Client: The target is a cyclic nucleotide-binding domain-containing protein from Cyanobacteriota.

Target sequence: MVVSQATRGRTPIELMVSQLDCETIALPTGATIYQRGAAAKAIYGVRRGIVELIDPEGEKTCFRSGEIFCYQDIVWHNGGHRSDAHALTPVEVLRLDRLRFMNLLHNHPTLALQLIGQQHERLREQRSSGTCCY

Starting minibinder: SKKRLKRILIEIVEEYTDIEEDDEVIKKLAELYEEAQKNPKGLIELVEFIAEVIREKEIRKDAVIFIKIMFDNVDEEIREKALKIVEKN

This is the structural model for those sequences.
Amino acid sequence: MVVSQATRGRTPIELMVSQLDCETIALPTGATIYQRGAAAKAIYGVRRGIVELIDPEGEKTCFRSGEIFCYQDIVWHNGGHRSDAHALTPVEVLRLDRLRFMNLLHNHPTLALQLIGQQHERLREQRSSGTCCY
Amino acid sequence: SKKRLKRILIEIVEEYTDIEEDDEVIKKLAELYEEAQKNPKGLIELVEFIAEVIREKEIRKDAVIFIKIMFDNVDEEIREKALKIVEKN
Repeated sequence: MVVSQATRGRTPIELMVSQLDCETIALPTGATIYQRGAAAKAIYGVRRGIVELIDPEGEKTCFRSGEIFCYQDIVWHNGGHRSDAHALTPVEVLRLDRLRFMNLLHNHPTLALQLIGQQHERLREQRSSGTCCY
Repeated sequence: SKKRLKRILIEIVEEYTDIEEDDEVIKKLAELYEEAQKNPKGLIELVEFIAEVIREKEIRKDAVIFIKIMFDNVDEEIREKALKIVEKN
């Protein structure tokens, strides 16, 4: 039996929650997580519920349990958020400081592959469904 | 640590490149990765190569973001140049 423990590694959410100072935030439907243009000082993960991001052109992207969002903002746009983020349902989100997230990637580089995989899966779902949220 | 990062970058390119089973692409990538660790100009060449071999824009952008984070020492001029390269068609 060659059931690998190493290949099952921790998920992005499990890695985030294991970090010192990772914050868990419960928010009701409709609550704002952050606004476009605000300083991007943290990375977020959806532990439960659905988060919707709306970019400047009005395009909507939904993130659900297990997914990480907004890491692009801490690298590019002079540290500002590109999108508005809000709760579509009651949510529980993880918040991790940008320096902690950068260290996490250095210590667990497989996380990069996992996040790209999540992005690819979201793009594929958008092509097949055409529906923004859910 | 550095060997792990190189391996992950290779896996990303292998999974998302348009070029099937091209050992030369992977060999070139590995060479560019080593040069990127030595100097900032090498990083630009690496980003240019990533933009050439990964056609899907959103995947390309994420790959470059993780490269920048992994190299940790990219000044503002190089950051802006990398963004411009990635945003091109």

Consultant: Every structure and outcome here is computed rather than measured, so each verdict on binding is a prediction.

Client: What does Ala63Asp/Glu76Leu do to the starting binder?

Consultant: It is predicted to destabilize the complex severely. The binder's Ala63 grazes the target's Ile116, and its Glu76 grazes the target's Asn78, but the variant has no reliable placement. A charge beside hydrophobic Ile116 may be costly, though the two mutations cannot be judged separately.

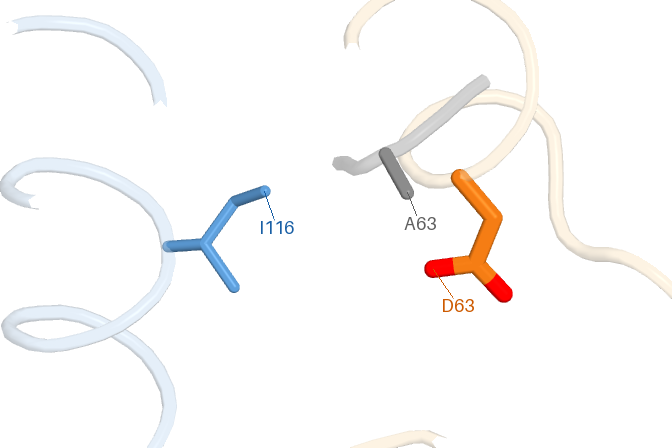
Ala63Asp beside the target's Ile116, with the old side chain gray, the new one orange and target residues blue. Each close-up shows one of several predicted models, with close polar atoms joined by dashes; the description keeps to bonds found in a majority of the models.

Client: And Ile59Gln?

Consultant: That is predicted to be very harmful. Ile59, in the binder's fourth helix, rests against the target's Ile116, Gln119 and His120. With glutamine, the binding mode becomes uncertain, suggesting that this spot needs a nonpolar side chain.

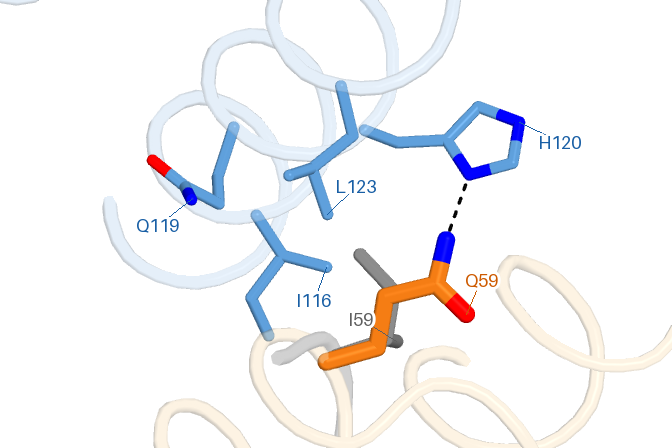
Ile59Gln with the target's Ile116, Gln119, His120 and Leu123.

Client: How does Glu58Gln/Arg79Gln fare?

Consultant: The pair is predicted to be harmless, but brings no gain, so the start remains the running best. Binder position 58 keeps the target's Leu123 and loses Gln119, while position 79 trades the target's Trp76 for a faint touch on Val75. Neither charge seems essential, at least when both go together.

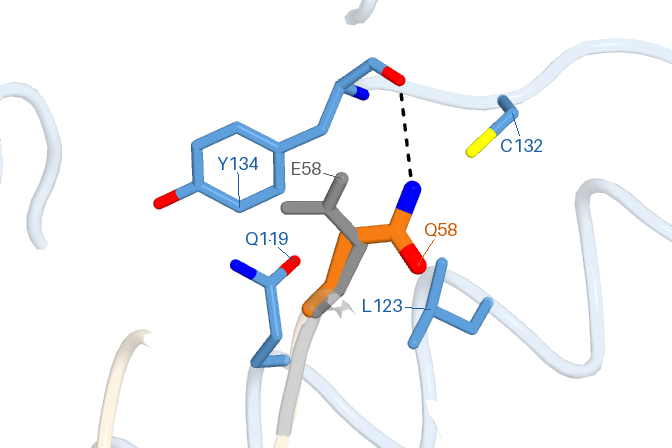
Glu58Gln with the target's Gln119 and Leu123.

Client: What about Ile8Gln/Phe66Tyr?

Consultant: Together they are predicted to destabilize the complex greatly. Ile8, in the binder's first helix, meets the target's Pro109, Thr110 and Leu113, while Phe66 sits among the target's Tyr71, Leu105, Ala112, Leu115 and Ile116. The variant cannot be placed with confidence. A hydroxyl might fit poorly in that greasy pocket, but either mutation could be responsible.

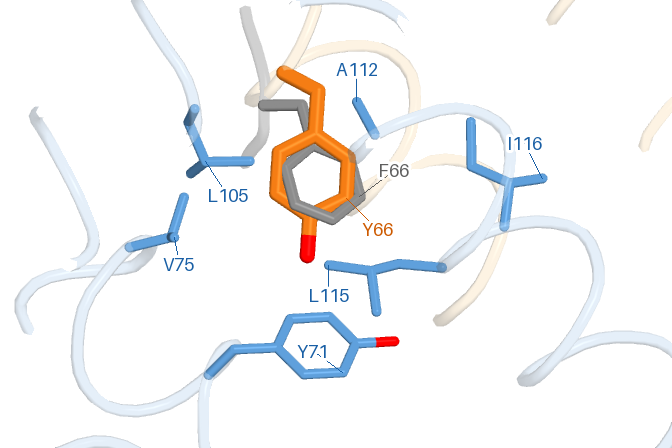
Phe66Tyr among the target's Tyr71, Leu105, Ala112, Leu115 and Ile116.

Client: Suppose the mutation is Glu58Ser.

Consultant: Serine is predicted to be very harmful. The binder's glutamate lies along the target's Gln119 and Leu123, and no dependable arrangement emerges without it. Since the similarly sized glutamine was tolerated in the earlier pair, serine may be too short, or less supportive of the helix.

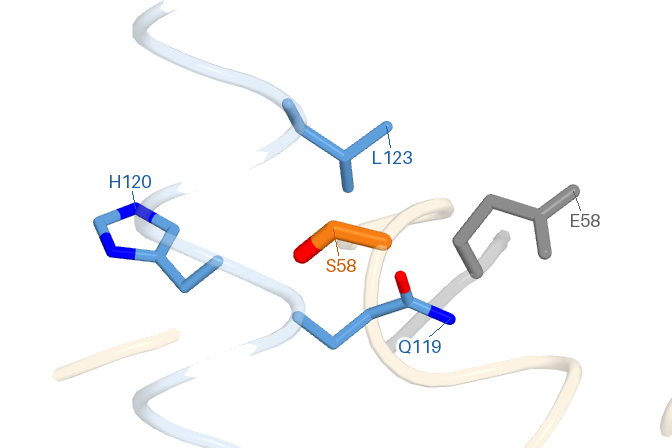
Glu58Ser, overlaid on the earlier design's pose, with the target's Gln119, His120 and Leu123.

Client: What happens with Glu11Pro?

Consultant: This step is predicted to be harmful. The binder's Glu11 leans on the target's Leu113, and with proline the docking is in doubt. Proline lacks the backbone hydrogen a helix needs for hydrogen bonding, so it probably distorts the first helix.

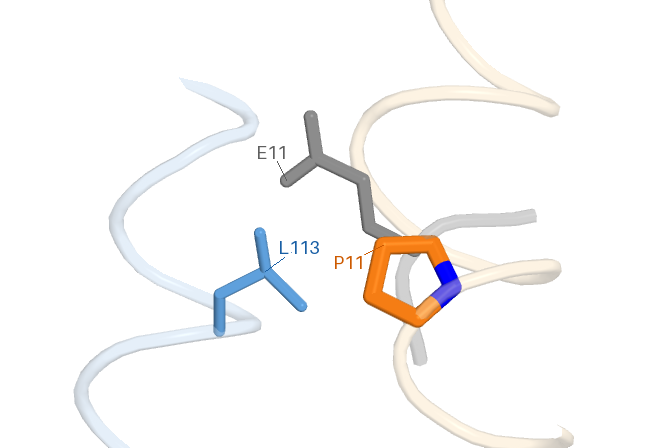
Glu11Pro beside the target's Leu113.

Client: And Glu58Lys?

Consultant: Reversing the charge is predicted to destabilize the complex strongly. The binder's Glu58 touches the target's Gln119 and Leu123, whereas the lysine variant finds no convincing position. Lysine has ample length, so its positive charge is the likelier problem.

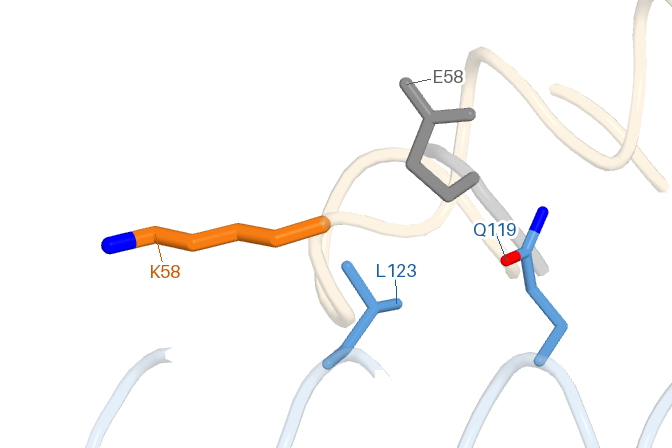
Glu58Lys, superimposed on the earlier design's pose, with the target's Gln119 and Leu123.

Client: What does Phe66Ser do?

Consultant: It is predicted to be highly harmful. The binder loses the ring that nestles among the target's Tyr71, Leu105, Ala112, Leu115 and Ile116, and the modelled complex becomes unreliable. Small, polar serine presumably leaves that hydrophobic pocket unfilled.

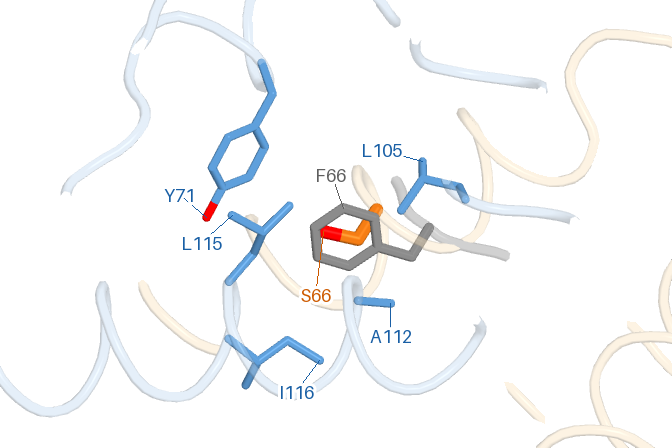
Phe66Ser among the target's Tyr71, Leu105, Ala112, Leu115 and Ile116.

Client: How about Arg79Leu?

Consultant: Leucine is predicted to stabilize the complex, and this design becomes the running best. Arg79, in the binder's fifth helix, contacts the target's Trp76, while leucine reaches both Trp76 and Val75. A nonpolar side chain plausibly suits this hydrophobic loop better than arginine or the glutamine seen earlier.

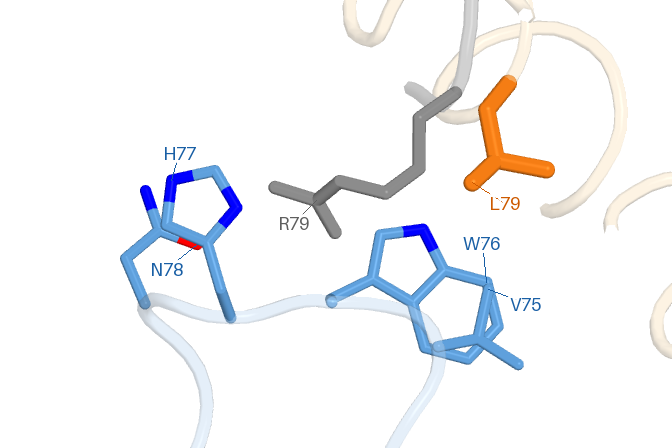
Arg79Leu with the target's Val75, Trp76, His77 and Asn78.

Client: With Leu79 in place, what does Ile65Asn do?

Consultant: It is predicted to be very harmful. The binder's Ile65 lies against the target's Gln72, Val75 and Trp76, and asparagine leaves no trustworthy binding mode. It likely covers that largely nonpolar surface poorly, and it is also a weaker helix former.

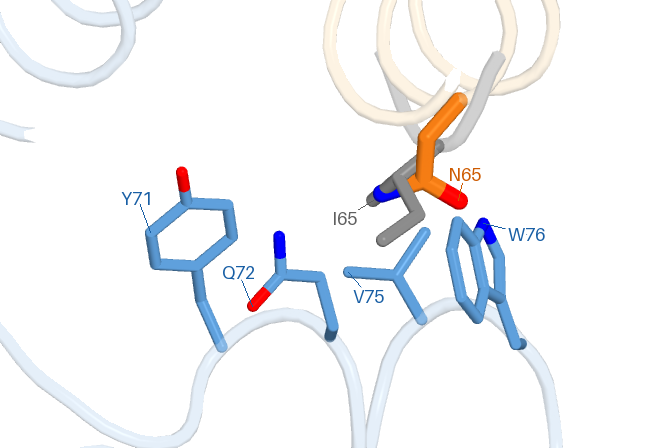
Ile65Asn with the target's Tyr71, Gln72, Val75 and Trp76.

Client: What about Tyr16Phe?

Consultant: Removing the hydroxyl is predicted to destabilize the complex. Either ring in the binder meets the target's Ile116 and His120, though elsewhere the binder's Ile8 loses the target's Leu113. The hydroxyl has no listed hydrogen bond to the target, so the contacts do not clearly explain the setback.

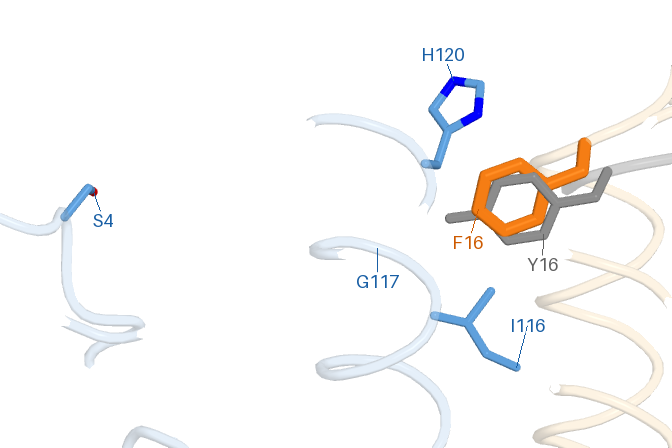
Tyr16Phe with the target's Ile116, Gly117 and His120.

Client: And Ile59Lys?

Consultant: That mutation is predicted to be severely harmful. In the running best, Ile59 is tucked against the target's Ile116, Gln119, His120 and Leu123. Lysine, like glutamine, makes the placement uncertain, reinforcing the inference that polar groups are unwelcome here.

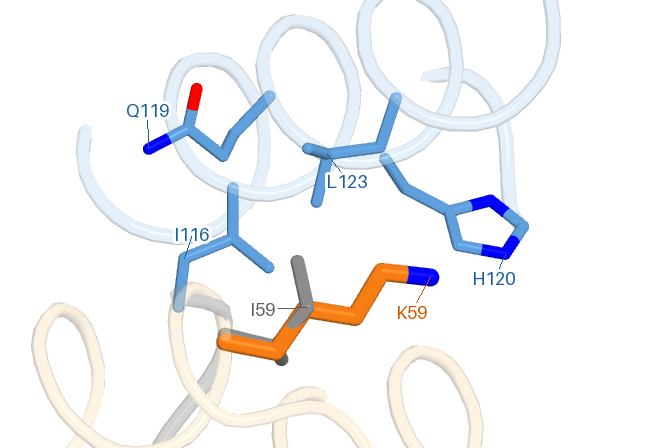
Ile59Lys, overlaid on the earlier design's pose, with the target's Ile116, Gln119, His120 and Leu123.

Client: How does Lys68Leu fare?

Consultant: It is predicted to be helpful, and joins Leu79 in the running best. The binder's lysine rests on the target's Val75, yet leucine only brushes it, and the binder's Ile8 loses the target's Leu113. The contacts do not account for the gain, although removing a charge beside a hydrophobic loop may contribute.

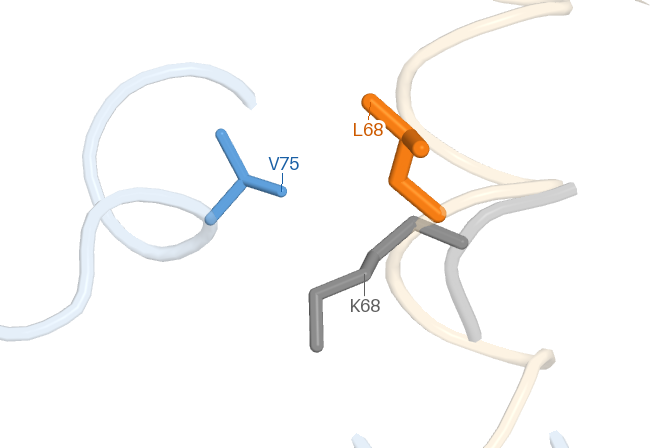
Lys68Leu beside the target's Val75.

Client: What does Glu58Lys do in this background?

Consultant: Again it is predicted to destabilize the complex sharply. The binder's Glu58 still contacts the target's Gln119 and Leu123, and lysine gives no credible docking. Repulsion from the target's nearby Arg127 is one possible reason.

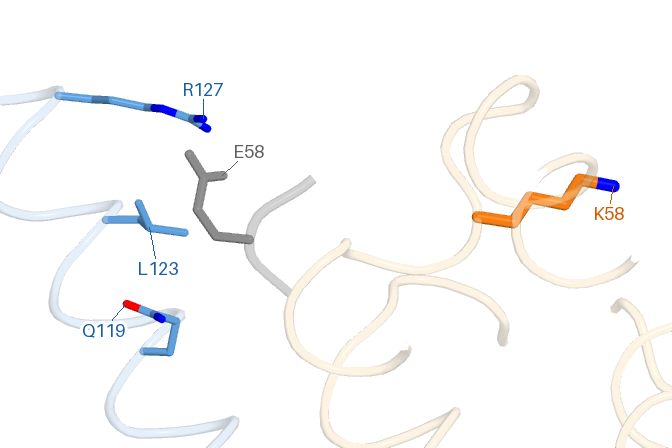
Glu58Lys, superimposed on the earlier design's pose, with the target's Gln119, Leu123 and Arg127.

Client: What about Ile8Thr?

Consultant: Threonine is predicted to be helpful and is carried forward. Binder position 8 keeps the target's Pro109 but gives up Thr110, while the binder's Ile12 gains contact with the target's Leu113. The smaller side chain may let the first helix settle more comfortably.

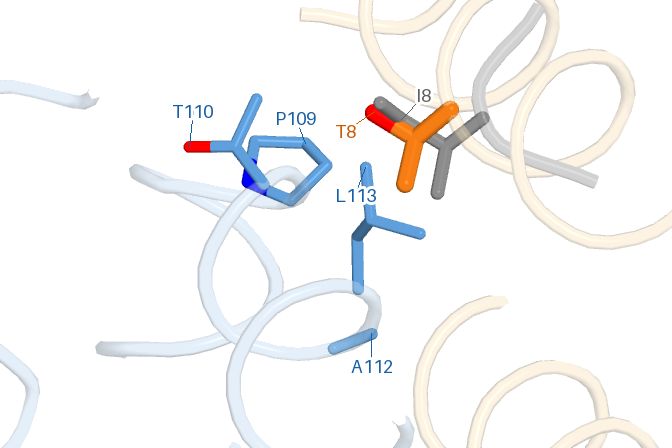
Ile8Thr with the target's Pro109, Thr110, Ala112 and Leu113.

Client: And Ile69Leu/Leu83Lys?

Consultant: This pair is predicted to stabilize the complex, so both enter the running best. The binder's Leu69 retains the target's Val75, Met102 and Leu105 and adds Phe101, while Lys83 meets the target's Trp76 as leucine did. Elsewhere, the binder's Phe66 also reaches Phe101, its Leu68 settles onto Val75, and its Glu76 forms a hydrogen bond to the target's His77. Leucine's different branching may fit the pocket better, but neither mutation can be credited alone.

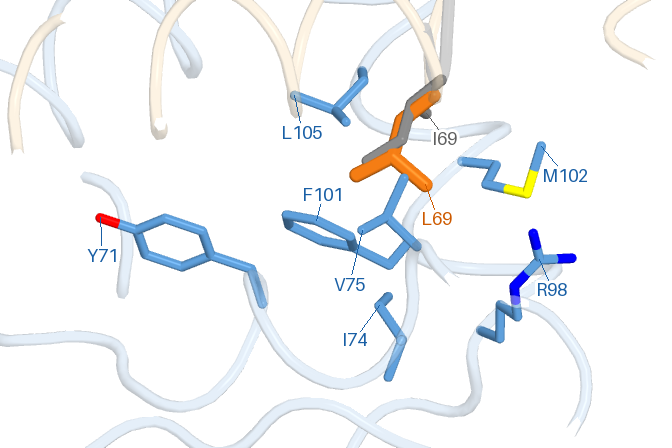
Ile69Leu with the target's Val75, Phe101, Met102 and Leu105.

Client: What happens with Leu5Lys?

Consultant: Lysine is predicted to be very harmful. The binder's Leu5 only skims the target's Pro109, yet the variant has no reliable placement. So light a contact hardly explains that, and the leucine may instead support the binder's own fold.

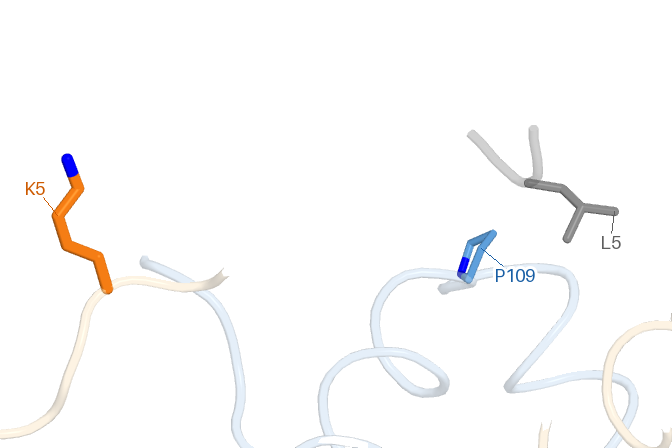
Leu5Lys, overlaid on the earlier design's pose, beside the target's Pro109.

Client: Which design is best overall?

Consultant: The one carrying Ile8Thr/Lys68Leu/Ile69Leu/Arg79Leu/Leu83Lys. It is predicted to form a far more stable complex than the start, with a confidently modelled interface.

Its sequence is: SKKRLKRTLIEIVEEYTDIEEDDEVIKKLAELYEEAQKNPKGLIELVEFIAEVIREKEIRKDAVIFILLMFDNVDEEILEKAKKIVEKN

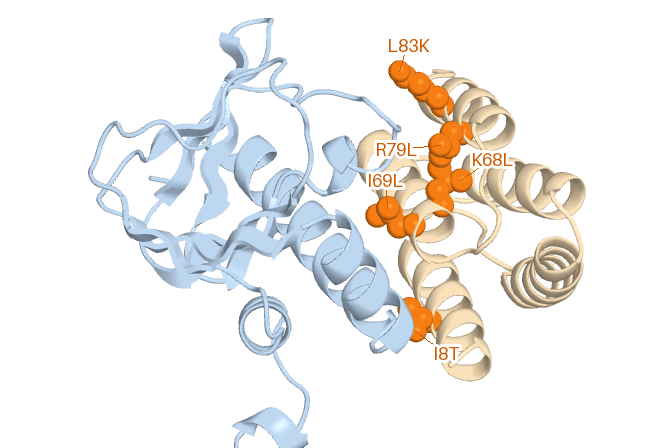
The final complex, with the target pale blue, the binder pale orange and side chains that differ from the start as orange spheres.

Client: So what does this target want from a binder?

Consultant: The predictions favor a hydrophobic face on the binder's fourth helix. Phe66 fills the pocket around the target's Tyr71, Phe101, Leu105 and Ile116, flanked by Ile59, Ile65 and Leu69. The binder's Asp62, never varied, hydrogen-bonds to the target's Tyr71, Gln72 and Gln119.

Near the target's Val75 and Trp76, the predictions favor leucine over a positive residue at binder positions 68 and 79, although lysine is accommodated at 83. Position 58 seems to need a long side chain without positive charge, such as glutamate. In the first helix, they favor Leu5, the smaller Thr8 and Tyr16 with its hydroxyl.

They argue against polar replacements at binder positions 59, 65 and 66, serine or lysine at 58, lysine at 5, and proline at 11.